Researcher: The target is a bacterial lipocalin-like domain-containing protein, and the site is a patch of its strands and neighbouring loops. The binder is a nanobody, numbered sequentially along its chain.

Target: MDPLLQHWIHSHEEDTDTEMVFRPASFNFPPARGRKGFELSPDGALIDYGIGPADRRQQTSGKWKRTGDDLTLDAGARRVLKIVSVSNDRLVAKK

Starting nanobody: QVQLQESGGGLVQAGGSLRLSCAASGNTFSDNPYGWYRQAPGKEREFVAAIFLLGNIKYADSVKGRFTISRDNAKNTVYLQMNSLKPEDTAVYYCASDLREYWGQGTQVTVSS

Co-folded model of the target and the binder:
């Protein structure tokens, strides 16, 4: 089973200067307004959860793929996250 | 804005079953992920289950295998089927939309031994 195939929520409180941490919805997040994240499916589909106009949560459909440690997320704007580690309950990527 | 209303709570003996419903009104139901959370007296609110836009489903370890989350887009309703209930499942159960952005009022579930 590929642990990447989840809905990931940015746990910005766990970030370091060089790394971002993502957690699944089962993680006990502190209260916050609007968290960024993304959802990955086996067929290559992506939903990106960002902040849009007027600070409203924005969902954008796209495509994803992984090549080695590079996780490419393409939902209008393309970004690449370099995966440091991934498990069922934690995803760490370089900024 | 999204309004959420839970129903289906009550008193049940251990080993029994309940089905909770969360009716959503307002903005587009099918564009949101939904989840169930619960809060027991004296404890922090904890995650129970969530259903996401691309079909991913997540359960807390404590309920995996006993609870099933589902959604009916035609009825704008999310369900939590709770089987093999235990006294430690006693809590107020809350439906949440958009991963905790919008909350219902909660429904009490009490499991007696």
């Amino acid at each position: 089973m590929d642990p990447l195939l989840q809905h990931w929520i940015h746990s910005h409180e766990e970030d370091t200067d060089t790394e971002m941490v993502f957690r699944p919805a089962s993680f006990n997040f502190p209260p916050a307004r609007g968290r960024k994240g993304f959802e990955l499916s086996p067929d290559g589909a992506l939903i990106d959860y960002g902040i849009g106009p007027a600070d409203r949560r924005q969902q954008t459909s796209g495509k994803w793929k992984r090549t080695g440690d590079d996780l490419t997320l393409d939902a209008g704007a393309r970004r690449v996250l370099k995966i440091v580690s991934v498990s069922n309950d934690r995803l760490v990527a370089k900024k | 804005q999204v309004q959420l209303q839970e129903s289906g709570g009550g008193l049940v003996q251990a080993g029994g079953s309940l089905r909770l419903s969360c009716a959503a009104s307002g903005n587009t139901f099918s564009d949101n992920p939904y989840g169930w959370y619960r809060q027991a007296p004296g404890k922090e609110r904890e995650f129970v289950a969530a259903i996401f836009l691309l079909g991913n489903i997540k359960y807390a370890d404590s309920v995996k295998g006993r609870f099933t989350i589902s959604r009916d887009n035609a009825k704008n309703t999310v369900y939590l089927q709770m089987n093999s209930l235990k006294p430690e499942d006693t809590a107020v159960y809350y439906c949440a939309s958009d991963l905790r952005e919008y909350w219902g009022q909660g429904t009490q579930v009490t499991v007696s031994s």

Modeller: Every structure and binding outcome here is computed, not measured.

Researcher: Does the D31S/I57T variant retain, exceed or fall short of the starting design's binding?

Modeller: It is predicted to fall far short, with no reliable pose. In CDR1, D31 hydrogen-bonds through its backbone to target Q59, while I57 in CDR2 has no steady contact. Neither swap can be blamed individually.

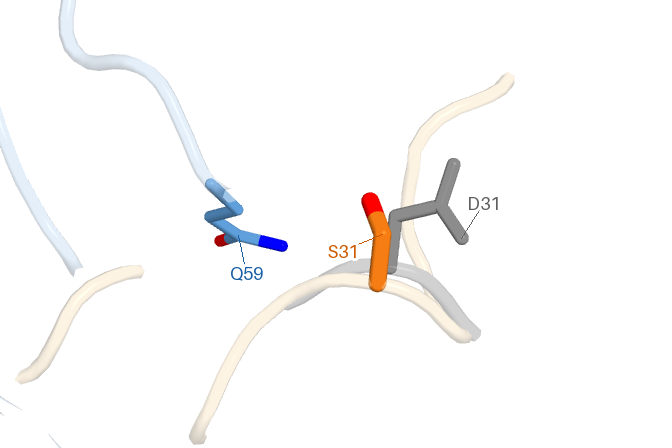
D31S overlaid on the earlier pose near target Q59, with the old side chain gray, the new orange and target residues blue. Only one of the repeated predictions is pictured each time, with dashes for its possible hydrogen bonds; the discussion ignores those that don't recur across predictions.

Researcher: Rank L99R against the parent sequence, our best so far. Which binds more strongly?

Modeller: The parent, by prediction. L99 in CDR3 rests against target H7, I9 and R57, and the variant's placement is uncertain. In this parent, a positive charge may be hard to accommodate there.

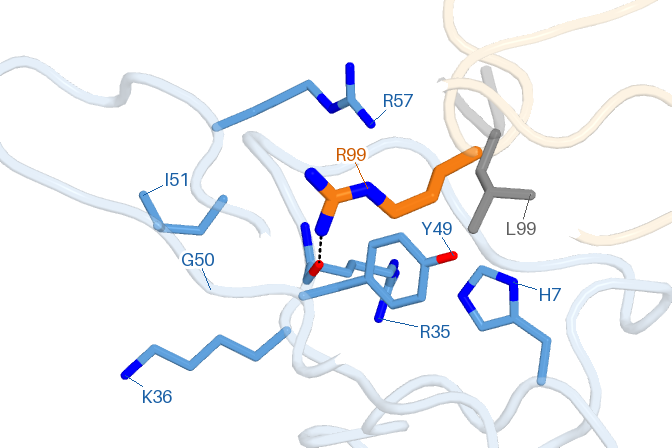
L99R with target H7, Y49 and R57.

Researcher: How would you rate L54I?

Modeller: Most likely very harmful. L54 in CDR2 nestles among target E39, S41, A45, L46 and I47, with a backbone hydrogen bond to E39. Isoleucine branches closer to the backbone, which may spoil that fit, and no convincing pose emerges.

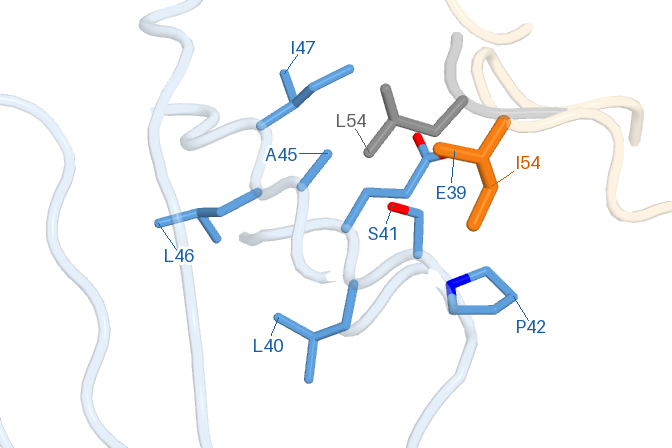
L54I with target E39, S41, A45, L46 and I47.

Researcher: Can N56S be regarded as beneficial?

Modeller: No, it is predicted to be strongly detrimental, leaving the pose unresolved. N56 in CDR2 touches target Q6 and hydrogen-bonds to E39 and the L40 backbone. Serine is probably too short to bridge them.

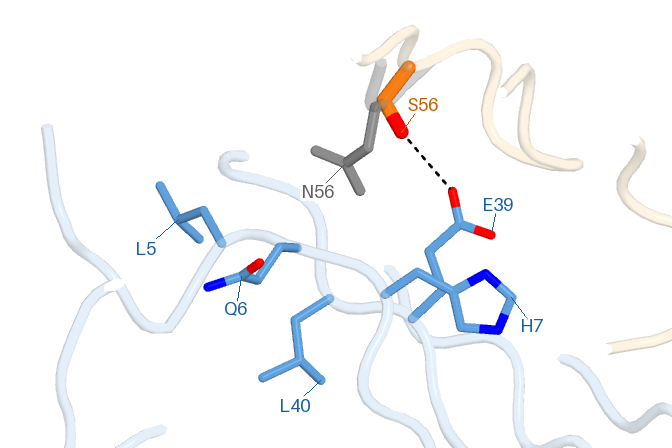
N56S with target Q6, E39 and L40.

Researcher: I'm thinking about L54N/L99F. Worth it?

Modeller: Probably not; predicted binding drops sharply, with no dependable pose. A polar amide replaces the leucine beside target L46 and I47, and a bulky ring replaces the one beside H7 and I9. Either could be responsible.

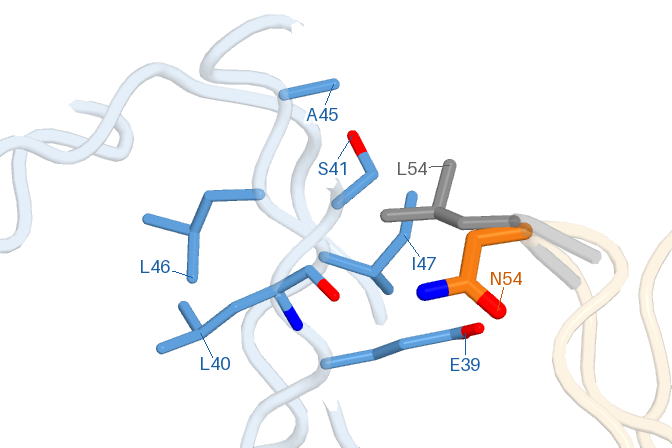
L54N overlaid on the earlier pose, with target E39, L46 and I47.

Researcher: Does F52A retain, exceed or fall short of the parent's binding?

Modeller: It exceeds it in the prediction and becomes the parent sequence. The CDR2 phenylalanine lies against target H7, A25 and E39; alanine keeps H7 and E39. Binder N56 gains a backbone hydrogen bond to E39, so removing the ring may let the loop settle better.

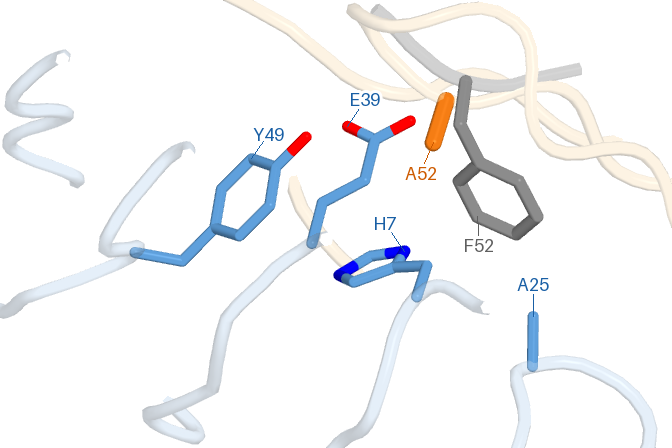
F52A with target H7, A25 and E39.

Researcher: Which binds more strongly, F29I or the parent?

Modeller: Neither; their predictions look equivalent, so the parent stays. Neither side chain at this CDR1 position makes steady contact with the target.

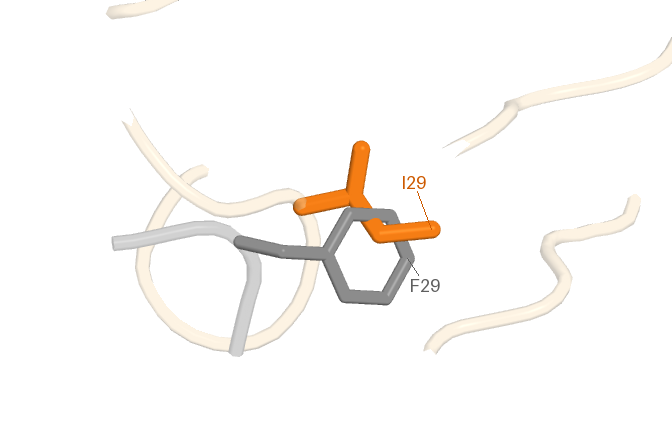
F29I, with no target residue close enough to draw.

Researcher: Rate L54I on the parent carrying A52.

Modeller: Very harmful again, most likely. Leucine retains its contacts around target A45, L46 and I47, whereas isoleucine yields no trustworthy pose. Hydrophobicity alone seems insufficient.

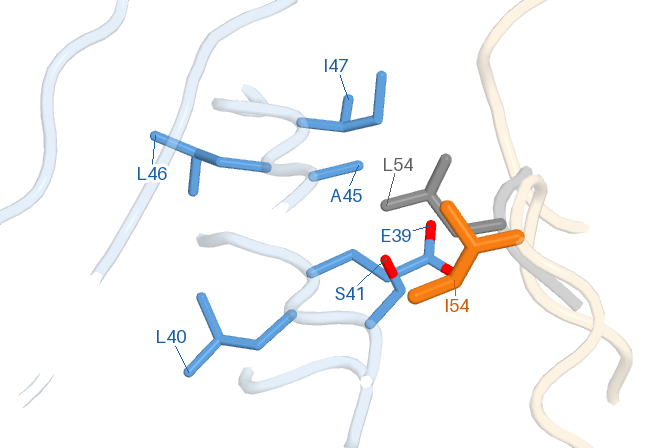
L54I overlaid on the earlier pose, with target A45, L46 and I47.

Researcher: Is A52L beneficial?

Modeller: No, the predicted loss is large and the pose uncertain. Alanine fits against target H7 and E39. Since the larger phenylalanine is also accommodated, I suspect leucine's branched shape rather than size alone.

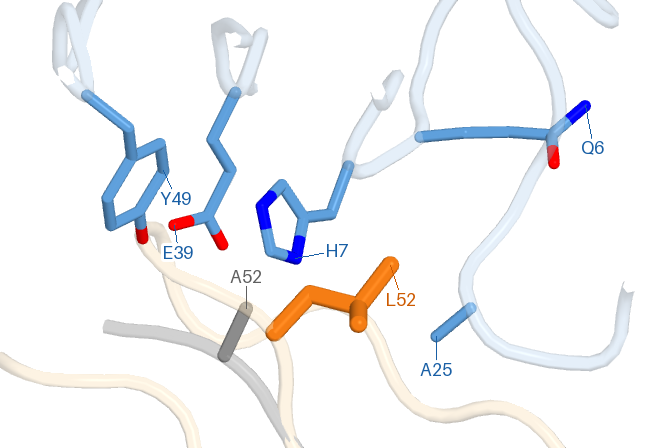
A52L overlaid on the earlier pose, with target H7, A25 and E39.

Researcher: Is K58Q worth making?

Modeller: Probably, yes. A gain is predicted, and it is carried forward. At the end of CDR2, lysine hydrogen-bonds to target Q6 and touches P24. Glutamine keeps only P24, while binder L53 picks up target Q59. A shorter, neutral side chain may help the loop seat, though the contacts don't settle why.

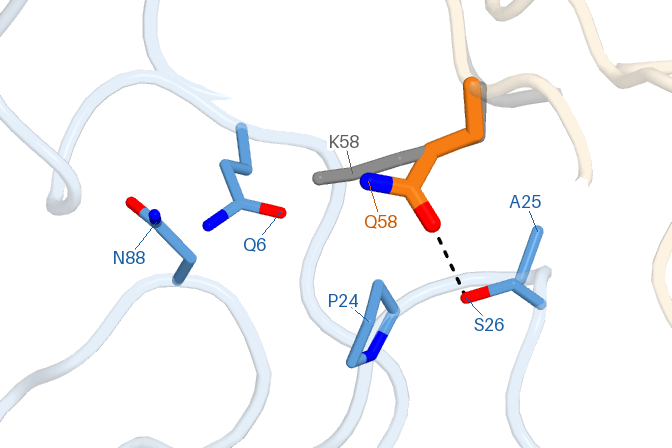
K58Q with target Q6, P24 and S26.

Researcher: Does F29W retain, exceed or fall short of this parent's binding?

Modeller: It is expected to retain it, and the parent stands. Tryptophan, like phenylalanine, finds no lasting target contact. Binder R100 gains a hydrogen bond to the target's A25 backbone, without evident benefit.

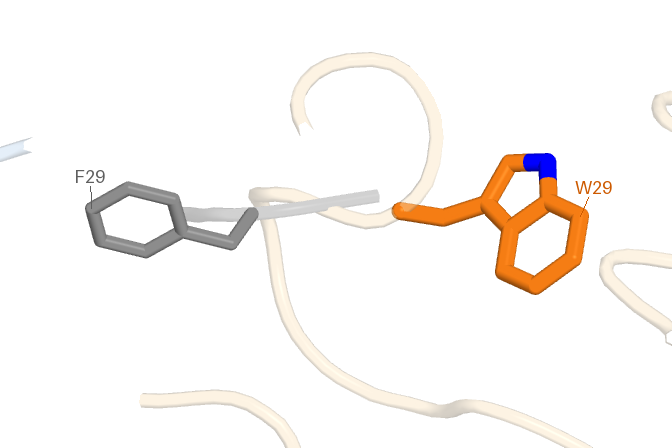
F29W with the old binder overlaid on the new pose and no target residue close enough to draw.

Researcher: How does L54S rank against the parent?

Modeller: The parent is predicted to bind far more strongly. Small, polar serine probably cannot replace leucine's packing against target A45, L46 and I47, and the variant has no credible pose.

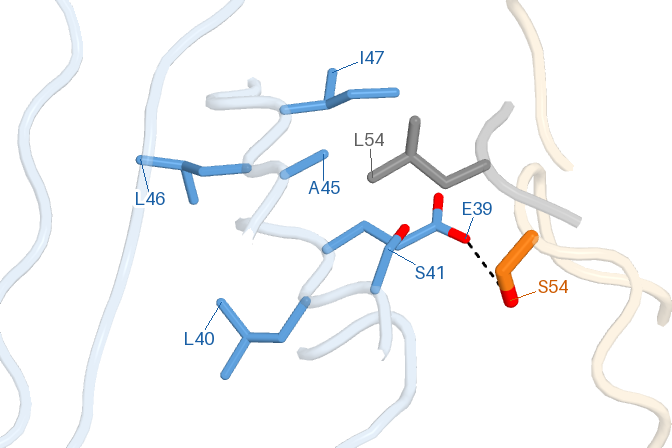
L54S with target S41, A45, L46 and I47.

Researcher: And how would you rate L54K?

Modeller: Most likely very harmful, with no settled pose. Lysine could in principle pair with target E39, but it presumably brings an unwelcome charge into the largely nonpolar spot that leucine fills.

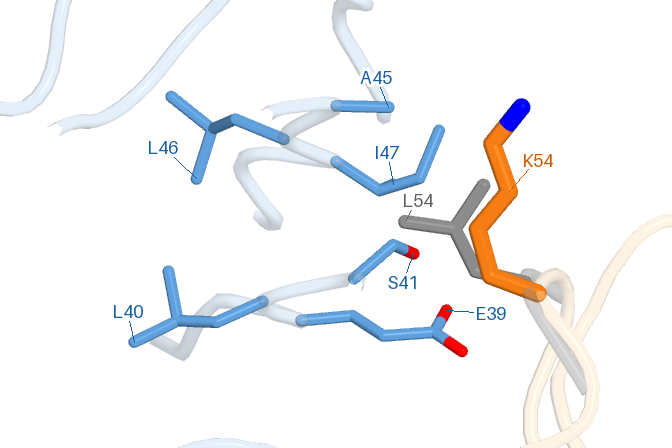
L54K with target E39, L46 and I47.

Researcher: Can D31G be considered beneficial?

Modeller: No, it is predicted to be inconsequential, so the parent stays. Aspartate's backbone hydrogen bond to target Q59 gives way to a glancing contact. Binder Q58 loses target P24, while binder R100 bonds to the target's A25 backbone. The aspartate seems dispensable in this parent.

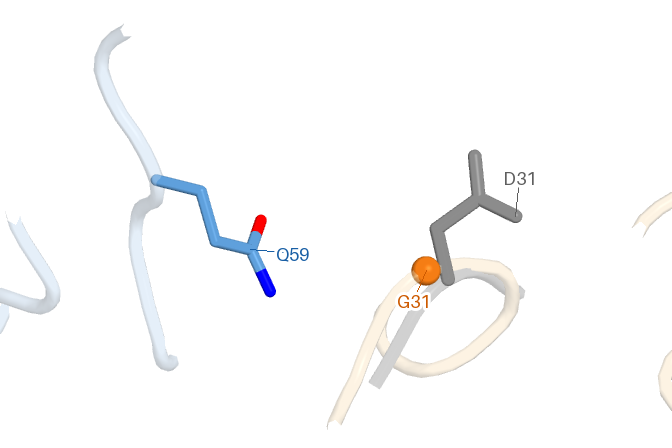
D31G with target Q59.

Researcher: What about Q58N/L99R? Worth it?

Modeller: Probably, yes. Predicted binding rises, making this the parent sequence. Binder position 58 trades target P24 for A25. L99 lies against target I9, G34, R35 and R57; arginine keeps G34 and R57, adds Y49, and hydrogen-bonds to the backbones of target R35, Y49, G50 and Q58. Binder E101 also gains a salt bridge to target R33.

Those backbone bonds may offset the like charge of target R57 nearby. Still, L99R alone lowers predicted binding in the starting design, so context seems to matter, and neither swap can take sole credit.

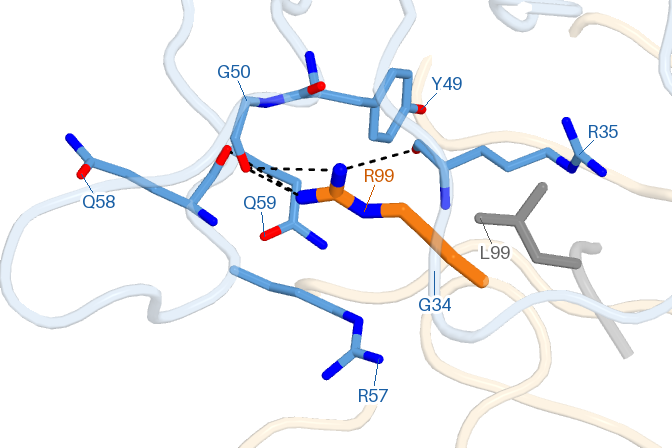
L99R with target G34, R35, Y49, G50, R57 and Q58.

Researcher: Does R100F retain, exceed or fall short of that binding?

Modeller: It falls short in the prediction and is not kept. In CDR3, R100 touches target F29 and sits near the like charge of R35. Phenylalanine packs against target I9, F29, P31 and R35 and forms a backbone hydrogen bond with A32. But binder R99 loses its bond to target R35, and binder L53 loses target Y49 and Q59. The local gain may come at the cost of fit elsewhere.

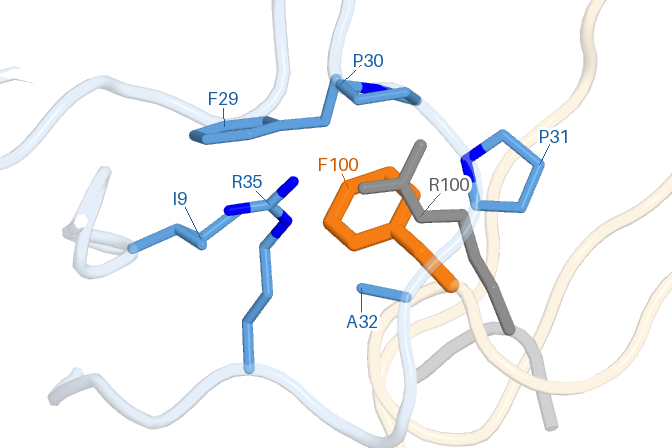
R100F with target I9, F29, P31, A32 and R35.

Researcher: Rank F29I against the current parent.

Modeller: This time the variant appears stronger in the prediction, and it is kept. Phenylalanine has no steady contact and isoleucine only grazes target Q59, so the effect is probably indirect. Binder D31 gains a salt bridge to target R57, while binder N32 and Y34 hydrogen-bond to target Q59 and H7 respectively. D31's backbone bond to Q59 disappears, as do the contacts of binder P33 and L53 with target Y49.

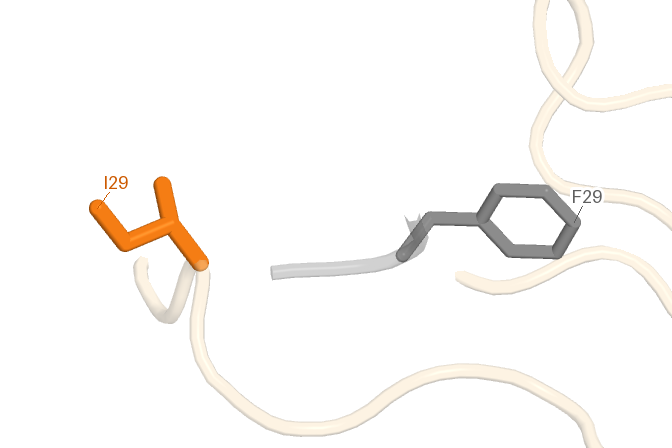
F29I with the old binder overlaid on the new pose and no target residue close enough to draw.

Researcher: Which design is best overall?

Modeller: The one carrying F29I/F52A/K58N/L99R relative to the start. Its predicted binding is far better, and its modelled interface is confident.

Final nanobody: QVQLQESGGGLVQAGGSLRLSCAASGNTISDNPYGWYRQAPGKEREFVAAIALLGNINYADSVKGRFTISRDNAKNTVYLQMNSLKPEDTAVYYCASDRREYWGQGTQVTVSS

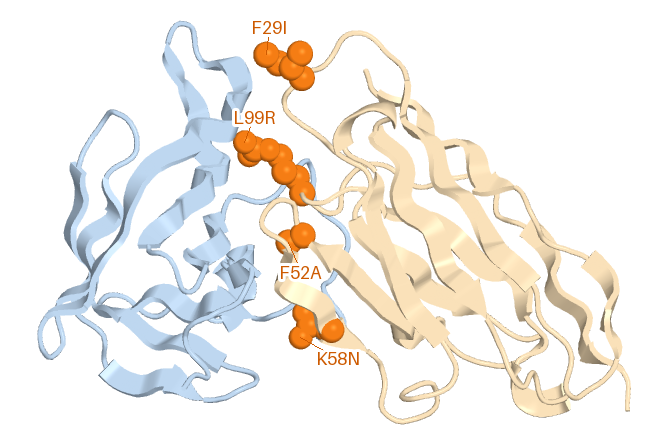
The final complex, with the target pale blue, the binder pale orange and side chains that differ from the start as orange spheres.

Researcher: So what does this target want from a binder?

Modeller: The predictions favor a CDR2 anchored on target E39 by backbone hydrogen bonds, with leucine at binder position 54 against target A45, L46 and I47, and asparagine at 56 bridging target E39 and L40. They favor alanine at binder position 52 and a neutral amide at 58.

In the final model, binder R99 hydrogen-bonds to the target backbone, and binder D31 and E101 pair with target R57. Isoleucine at binder position 29 helps only in the later parent, and arginine at 99 is favored only alongside the other swaps at 52 and 58.

The predictions argue against replacing binder L54, even with isoleucine, and against serine at 56, leucine at 52 or phenylalanine at 100.